# Mutating a nanobody against a YheE family protein

The target was a YheE family protein from Bacillales.

Target sequence: MLTHFQWKNLYSDKGLPGWNVSFYYQKQLYRAIYHPNGTIEWTGNKPLYEEEESLKGSIHELMLYHVYDDK

Starting nanobody, numbered sequentially along its chain: EVQLLESGGGEVQPGGSLRLSCAASGFTFSDARMSWYRQAPGKQREWVSTISKSGRAFYAESVKGRFTISRDNAKNTLYLQMSSLRAEDTAVYYCARPREDTPRFRTSDSYRVWGQGTLVTVKP

Every structure and every effect on binding described here came from computation, not from experiment.

## Variant 1: T107N/R112I

In the starting binder's CDR3, T107 and R112 both hydrogen-bonded to target S58. The threonine also rested against target L62, and the arginine formed a salt bridge with target E61. With T107N/R112I, the binder was predicted to grip the target less well. No reliable pose emerged, but isoleucine can make neither of the arginine's polar interactions, which may have contributed.

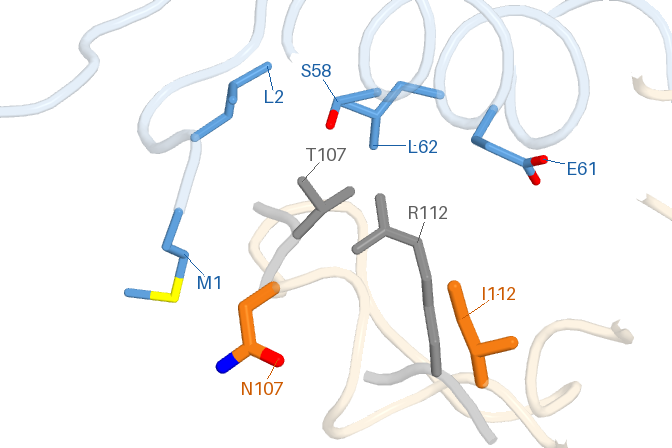
T107N/R112I near target M1, L2, S58, E61 and L62, with old side chains gray, new ones orange and target residues blue. Dashes in these pictures mark polar contacts in a single prediction; the description keeps to bonds found in a majority of the models.

## Variant 2: T102Y/R106Y

These CDR3 positions were peripheral: binder T102 grazed target Y65, and binder R106 brushed target M1, L2 and L62. When modelled, the tyrosines hurt binding, so the starting design remained the current lead. The variant could not be placed with confidence, and such light original contacts do not explain the loss.

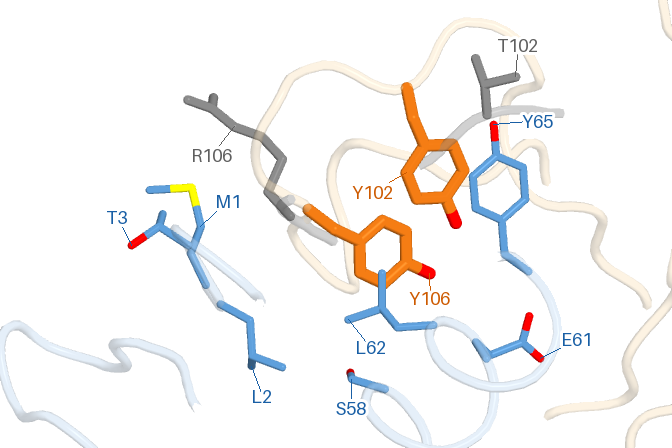
T102Y/R106Y near target M1, L2, T3, S58, E61, L62 and Y65.

## Variant 3: R33Y/S52I/R56V

Binder R33, in CDR1, lay against target L64 and Y65 and paired with target D69. In CDR2, S52 touched target L64, while R56 hydrogen-bonded to the backbone of target P36 and leaned on target Y68. Relative to the current lead, R33Y/S52I/R56V was expected to bind worse. Its pose was uncertain; the more hydrophobic side chains may have sacrificed polar interactions without a compensating fit.

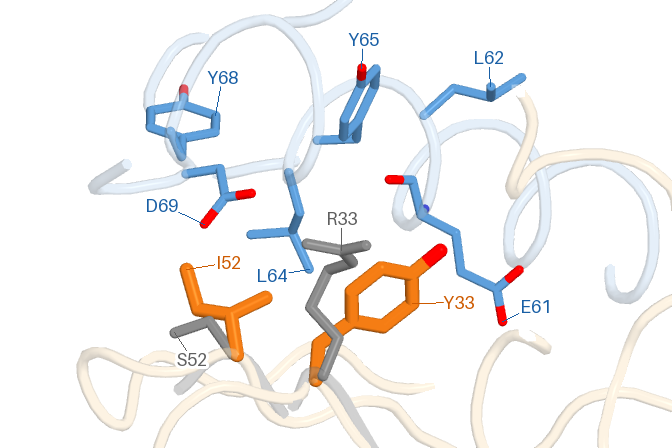
R33Y/S52I overlaid on the earlier pose, near target L64, Y65, Y68 and D69.

## Variant 4: D101F/R104W/R112Y

In CDR3, D101 skimmed target Y65, R104 lightly touched target F5, Y65 and H66, and R112 held target S58 and E61. The calculation suggested that this aromatic variant may well bind less tightly than the current lead. It gave no dependable structure, though tyrosine could not have preserved the salt bridge to target E61.

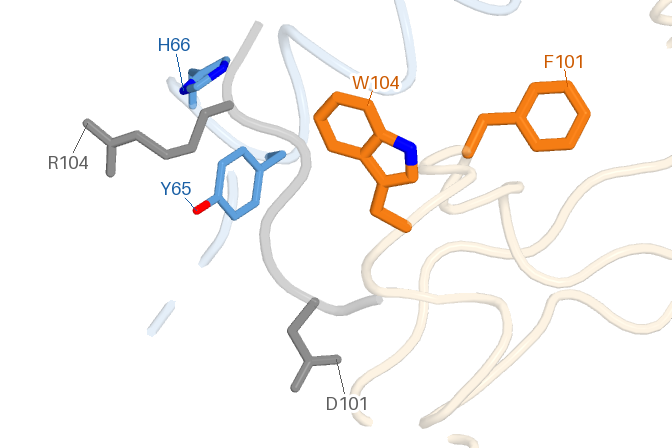
D101F/R104W overlaid on the earlier pose, near target Y65 and H66.

## Variant 5: K53R/F58V/P103D

In CDR2, K53 contacted target D69 and D70, hydrogen-bonding to the latter's backbone, and F58 covered target G38, H60 and L64. Binder P103 sat against target L62 and Y65. In the K53R/F58V/P103D variant, the computed interaction was weakened and the pose unresolved. Shrinking the phenylalanine or putting a carboxylate against a nonpolar patch could each have been costly.

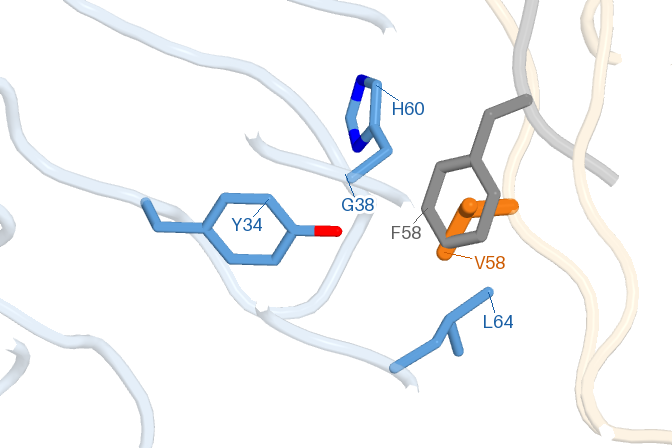
F58V near target Y34, G38, H60 and L64.

## Variant 6: R56S/R104H/R112H

Binder R56 reached target P36 and Y68, binder R104 grazed the surface around target H66, and binder R112 engaged target S58 and E61. With these arginines replaced, the predicted grip was poorer. New contacts could not be assigned. Since histidine is mostly neutral, the mutations probably reduced attraction to a site bearing several acidic residues.

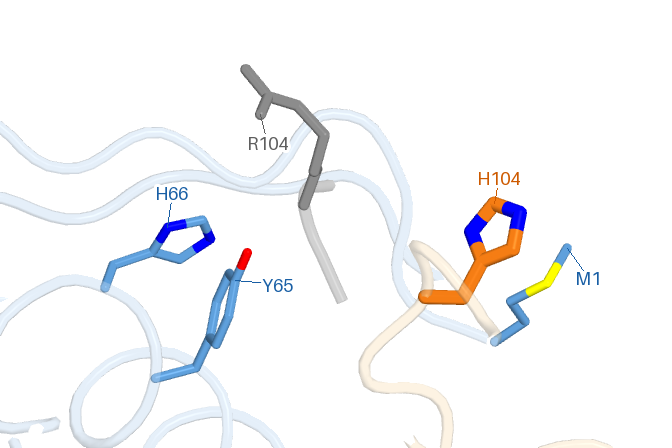
R104H overlaid on the earlier pose, near target M1, Y65 and H66.

## Variant 7: F58P/P103L/R112Y

These binder residues all met one target helix: F58 at target H60 and L64, P103 at target L62 and Y65, and R112 at target S58 and E61. Binding was computed for the combination, and it suffered. No convincing pose was found. Besides the missing ring and charge, proline might have distorted the strand carrying binder position 58.

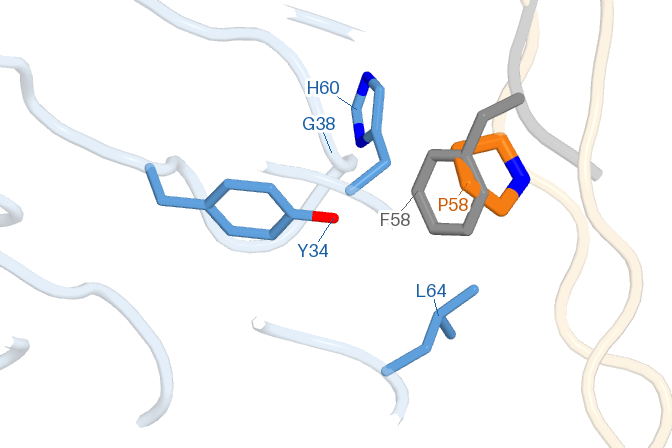
F58P near target Y34, G38, H60 and L64.

## Variant 8: F105Y/T107Y/R112Y

Within CDR3, F105 rested on target H4, T107 met target S58 and L62, and R112 bridged to target E61. Compared with the current lead, the triple tyrosine variant was predicted to bind worse. Its placement was unreliable, leaving crowding at binder position 107 and the missing salt bridge as possible causes.

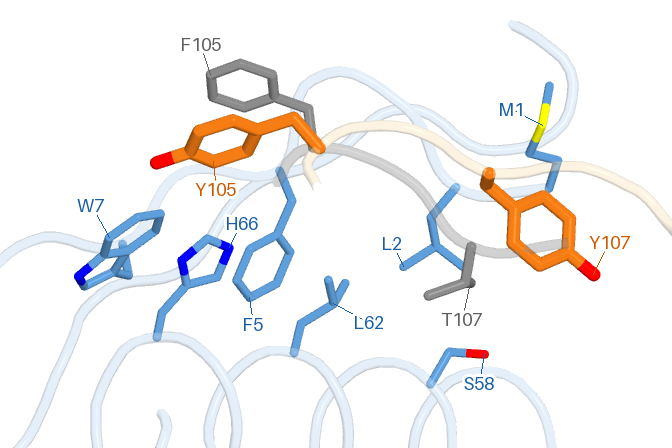
F105Y/T107Y overlaid on the earlier pose, near target L2, F5, W7, S58, L62 and H66.

## Variant 9: S52I/F58N/F105T

Binder S52 and F58 both touched target L64, the ring extending over target G38 and H60, while binder F105 contacted target H4. As modelled, S52I/F58N/F105T may well bind less tightly than the current lead. There was no trustworthy pose to inspect, but exchanging aromatic rings for small polar groups plausibly reduced the buried surface.

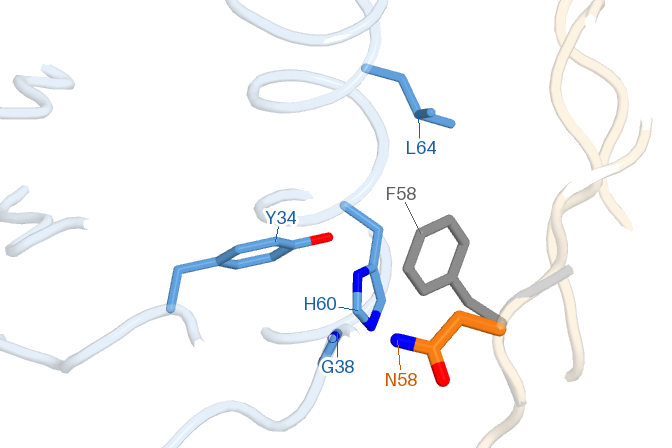
F58N overlaid on the earlier pose, near target Y34, G38, H60 and L64.

## Variant 10: K53R/T107L

Binder K53 lay along target D69 and D70, while binder T107 hydrogen-bonded to target S58 and touched target L62. In the K53R/T107L variant, the predicted interaction was greatly strengthened, and it became the current lead.

Binder R53 formed a salt bridge with target D69. Binder L107 nestled against target S58, E61 and L62, and its backbone hydrogen-bonded to that of target L2. Nearby, binder R104 gained packing against target Y65, as did binder F105 against target W7 and H66. Binder S35 lost its hydrogen bond to target E61, and binder W47 and R56 lost their packing against target K56 and Y68, respectively. Leucine may have seated CDR3 more snugly on the helix, although neither mutation was tested alone.

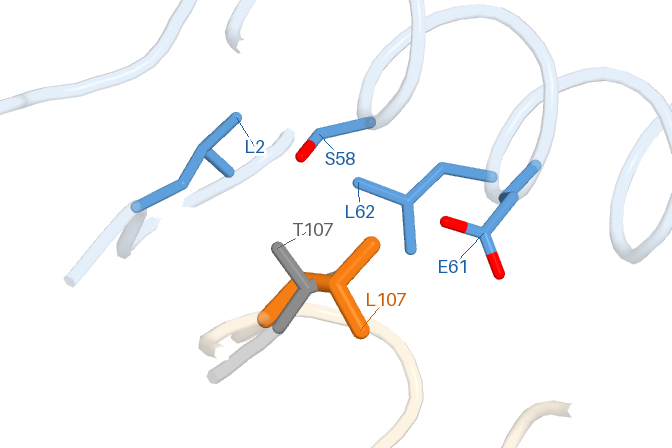
T107L near target L2, S58, E61 and L62.

## Variant 11: S35N/R106Q

In the new lead, S35 of CDR1 only just reached target E61, and binder R106 rested on target T3. With S35N/R106Q, the binder was predicted to grip about as well, and the mutations were not kept. Binder N35 packed against target E61, binder Q106 still met target T3, and binder Y111 picked up target M1. Contact at binder position 106 apparently did not require a charge.

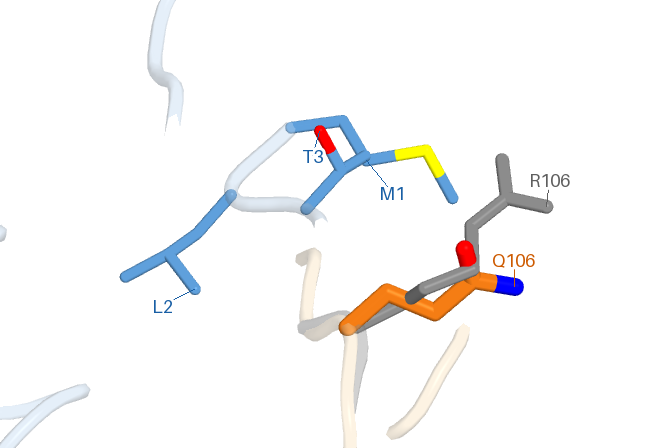
R106Q near target M1, L2 and T3.

## Variant 12: F58V/R104G/L107Y

Binder F58 covered target G38, H60 and L64. Binder R104 lay along target Y65 and H66, its backbone hydrogen-bonding to the histidine, and binder L107 met target L2, S58, E61 and L62. In the calculation, these mutations hurt binding badly and left no credible pose. Valine and glycine probably removed useful packing, while tyrosine may have been too bulky for the leucine's place.

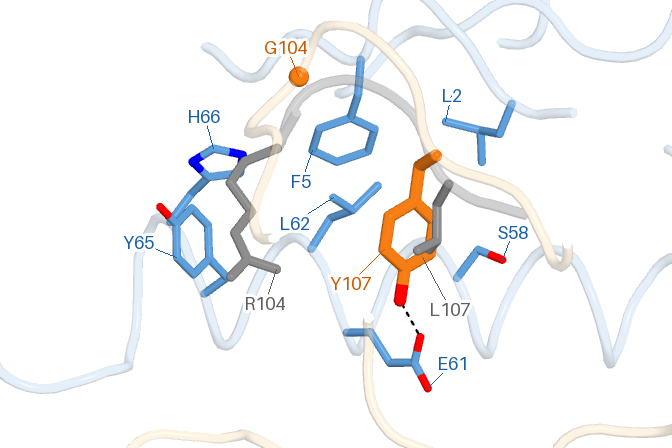
R104G/L107Y near target L2, S58, E61, L62, Y65 and H66.

## Variant 13: R53N/R56N/R104K

Binder R53 paired with target D69, binder R56 bonded to the backbone of target P36, and binder R104 contacted target Y65 and H66. Relative to the current lead, R53N/R56N/R104K was expected to bind far worse. Its contacts were undetermined. Shorter side chains lacking guanidinium groups may have missed their partners, but no single mutation could be blamed.

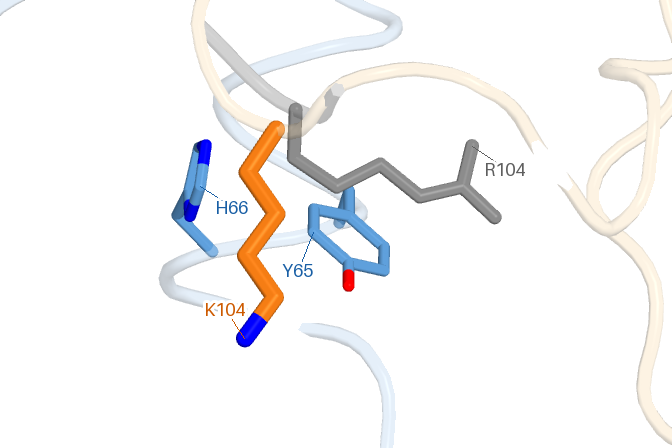
R104K near target Y65 and H66.

## Variant 14: R33G/R53N/F105Y

Binder R33 and R53 both formed salt bridges with target D69, the former also touching target L64 and Y65. Binder F105 made backbone hydrogen bonds with target H4 and F5 and leaned on target W7 and H66. By prediction, this variant may well bind more tightly than the current lead, which it replaced.

Binder G33 and N53 now hydrogen-bonded to target D69 through their backbones, and the asparagine also bonded to the backbone of target D70. Binder Y105 kept the backbone pairing and its contact with target W7, but not H66. Binder S35 regained its hydrogen bond to target E61, and binder Y37 and T50 gained packing against target E61 and L64, respectively, while binder A60 left target E53. Removing the long side chain at position 33 may have let the helix settle closer, though its share was not isolated.

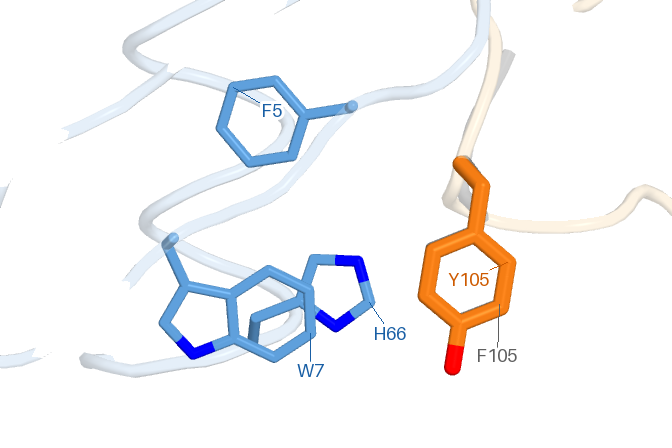
F105Y near target F5, W7 and H66.

## Variant 15: G33R/S35H

In CDR1, the backbone of G33 bonded to target D69, and S35 bonded to target E61. In the G33R/S35H variant, the modelled interaction was greatly weakened. The arginine recovered its salt bridge and its contacts with target L64 and Y65, and the histidine bonded to target E61. However, binder Y37 lost both its hydrogen bond and its packing with that glutamate, and binder T50 lost target L64. The larger side chains seemed to displace their neighbours' contacts.

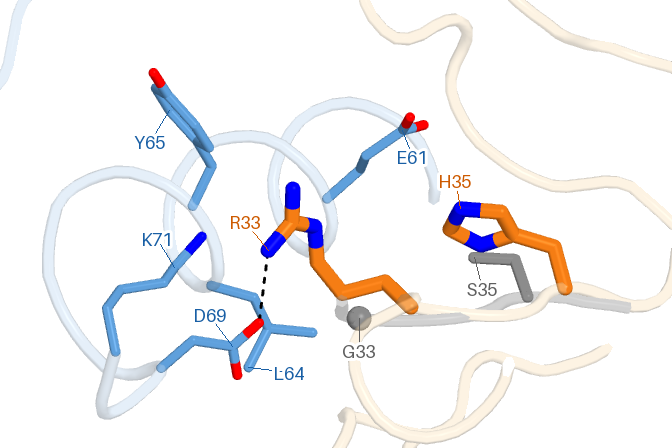
G33R/S35H near target E61, L64, Y65, D69 and K71.

## Variant 16: G33R/I51L

Binder G33 held target D69 through its backbone, while I51 in CDR2 scarcely reached target L64. With G33R/I51L, the predicted grip was worse. The leucine made no consistent contact. The arginine again paired with target D69, and again binder Y37 and T50 lost packing against target E61 and L64. This repetition suggested that, in this background, arginine cost more in fit than its salt bridge returned.

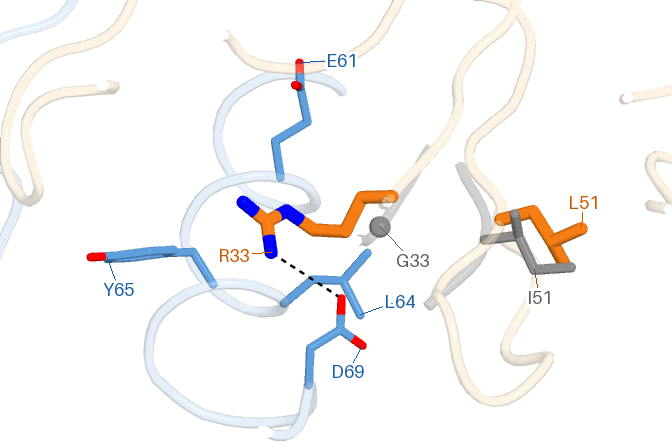
G33R/I51L near target E61, L64, Y65 and D69.

## Variant 17: S35D/R104E

Binder S35 hydrogen-bonded to target E61, and binder R104 lay across target Y65 and H66. Binding was computed for the acidic replacements, and it fell sharply. No pose could be trusted, but an aspartate beside target E61 would probably be repelled, and glutamate might not reproduce the arginine's packing.

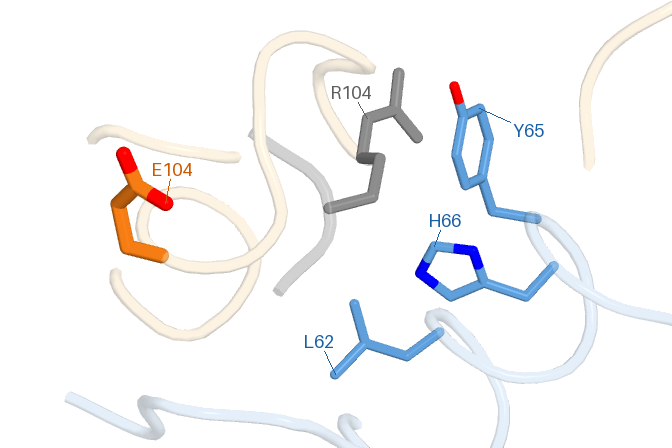
R104E overlaid on the earlier pose, near target L62, Y65 and H66.

## Variant 18: R104F/R106M

Binder R104 contacted target Y65 and H66, and binder R106 touched target T3. Against the current lead, R104F/R106M was predicted to bind worse. The methionine met target M1 and T3, but the phenylalanine found no stable partner. Binder R56 traded target Y68 for target N37, binder Y111 lost target M1, and the binder's own E61 gained packing against target E53. Losing the arginine's contacts at position 104 seemed the likeliest cost.

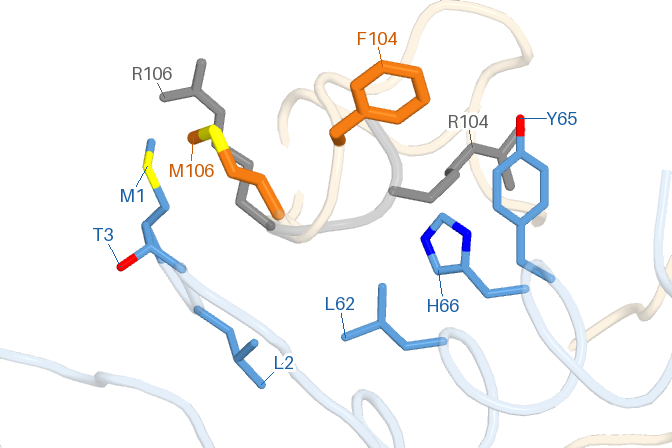
R104F/R106M near target M1, L2, T3, L62, Y65 and H66.

## What the predictions favor

The best design was variant 14, carrying R33G/K53N/F105Y/T107L relative to the start. It was predicted to bind far better than the starting nanobody, with moderate confidence in its modelled interface.

Final sequence: EVQLLESGGGEVQPGGSLRLSCAASGFTFSDAGMSWYRQAPGKQREWVSTISNSGRAFYAESVKGRFTISRDNAKNTLYLQMSSLRAEDTAVYYCARPREDTPRYRLSDSYRVWGQGTLVTVKP

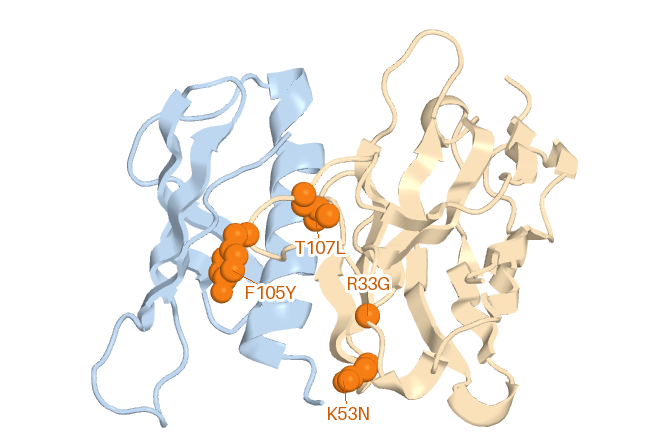
The final complex, with the target pale blue, the binder pale orange and side chains differing from the start as orange spheres.

Because mutations always came in groups, preferences at single positions remain inferences. The predictions favor a close fit to the helix around target E61, with that glutamate held by a small hydroxyl at binder 35, tyrosine at 37 and arginine at 112. Aromatic binder W47 and F58 cover target H60, while the small binder T50 and S52 meet target L64.

In CDR3, they favor arginine at 104 against target Y65 and H66, an aromatic at 105 against target W7, and leucine at 107 against target L62, with the loop's backbone pairing along the target's N-terminal segment. Binder position 106 appears to tolerate glutamine. Target D69 can be satisfied by backbone hydrogen bonds from binder G33 and N53, while binder R56 supplies the reach to target P36.

The predictions argue against replacing binder F58, R56, R104 or R112, putting tyrosine at 107, placing an acid beside target E61, or crowding binder positions 33 and 35 once the helix is closely seated.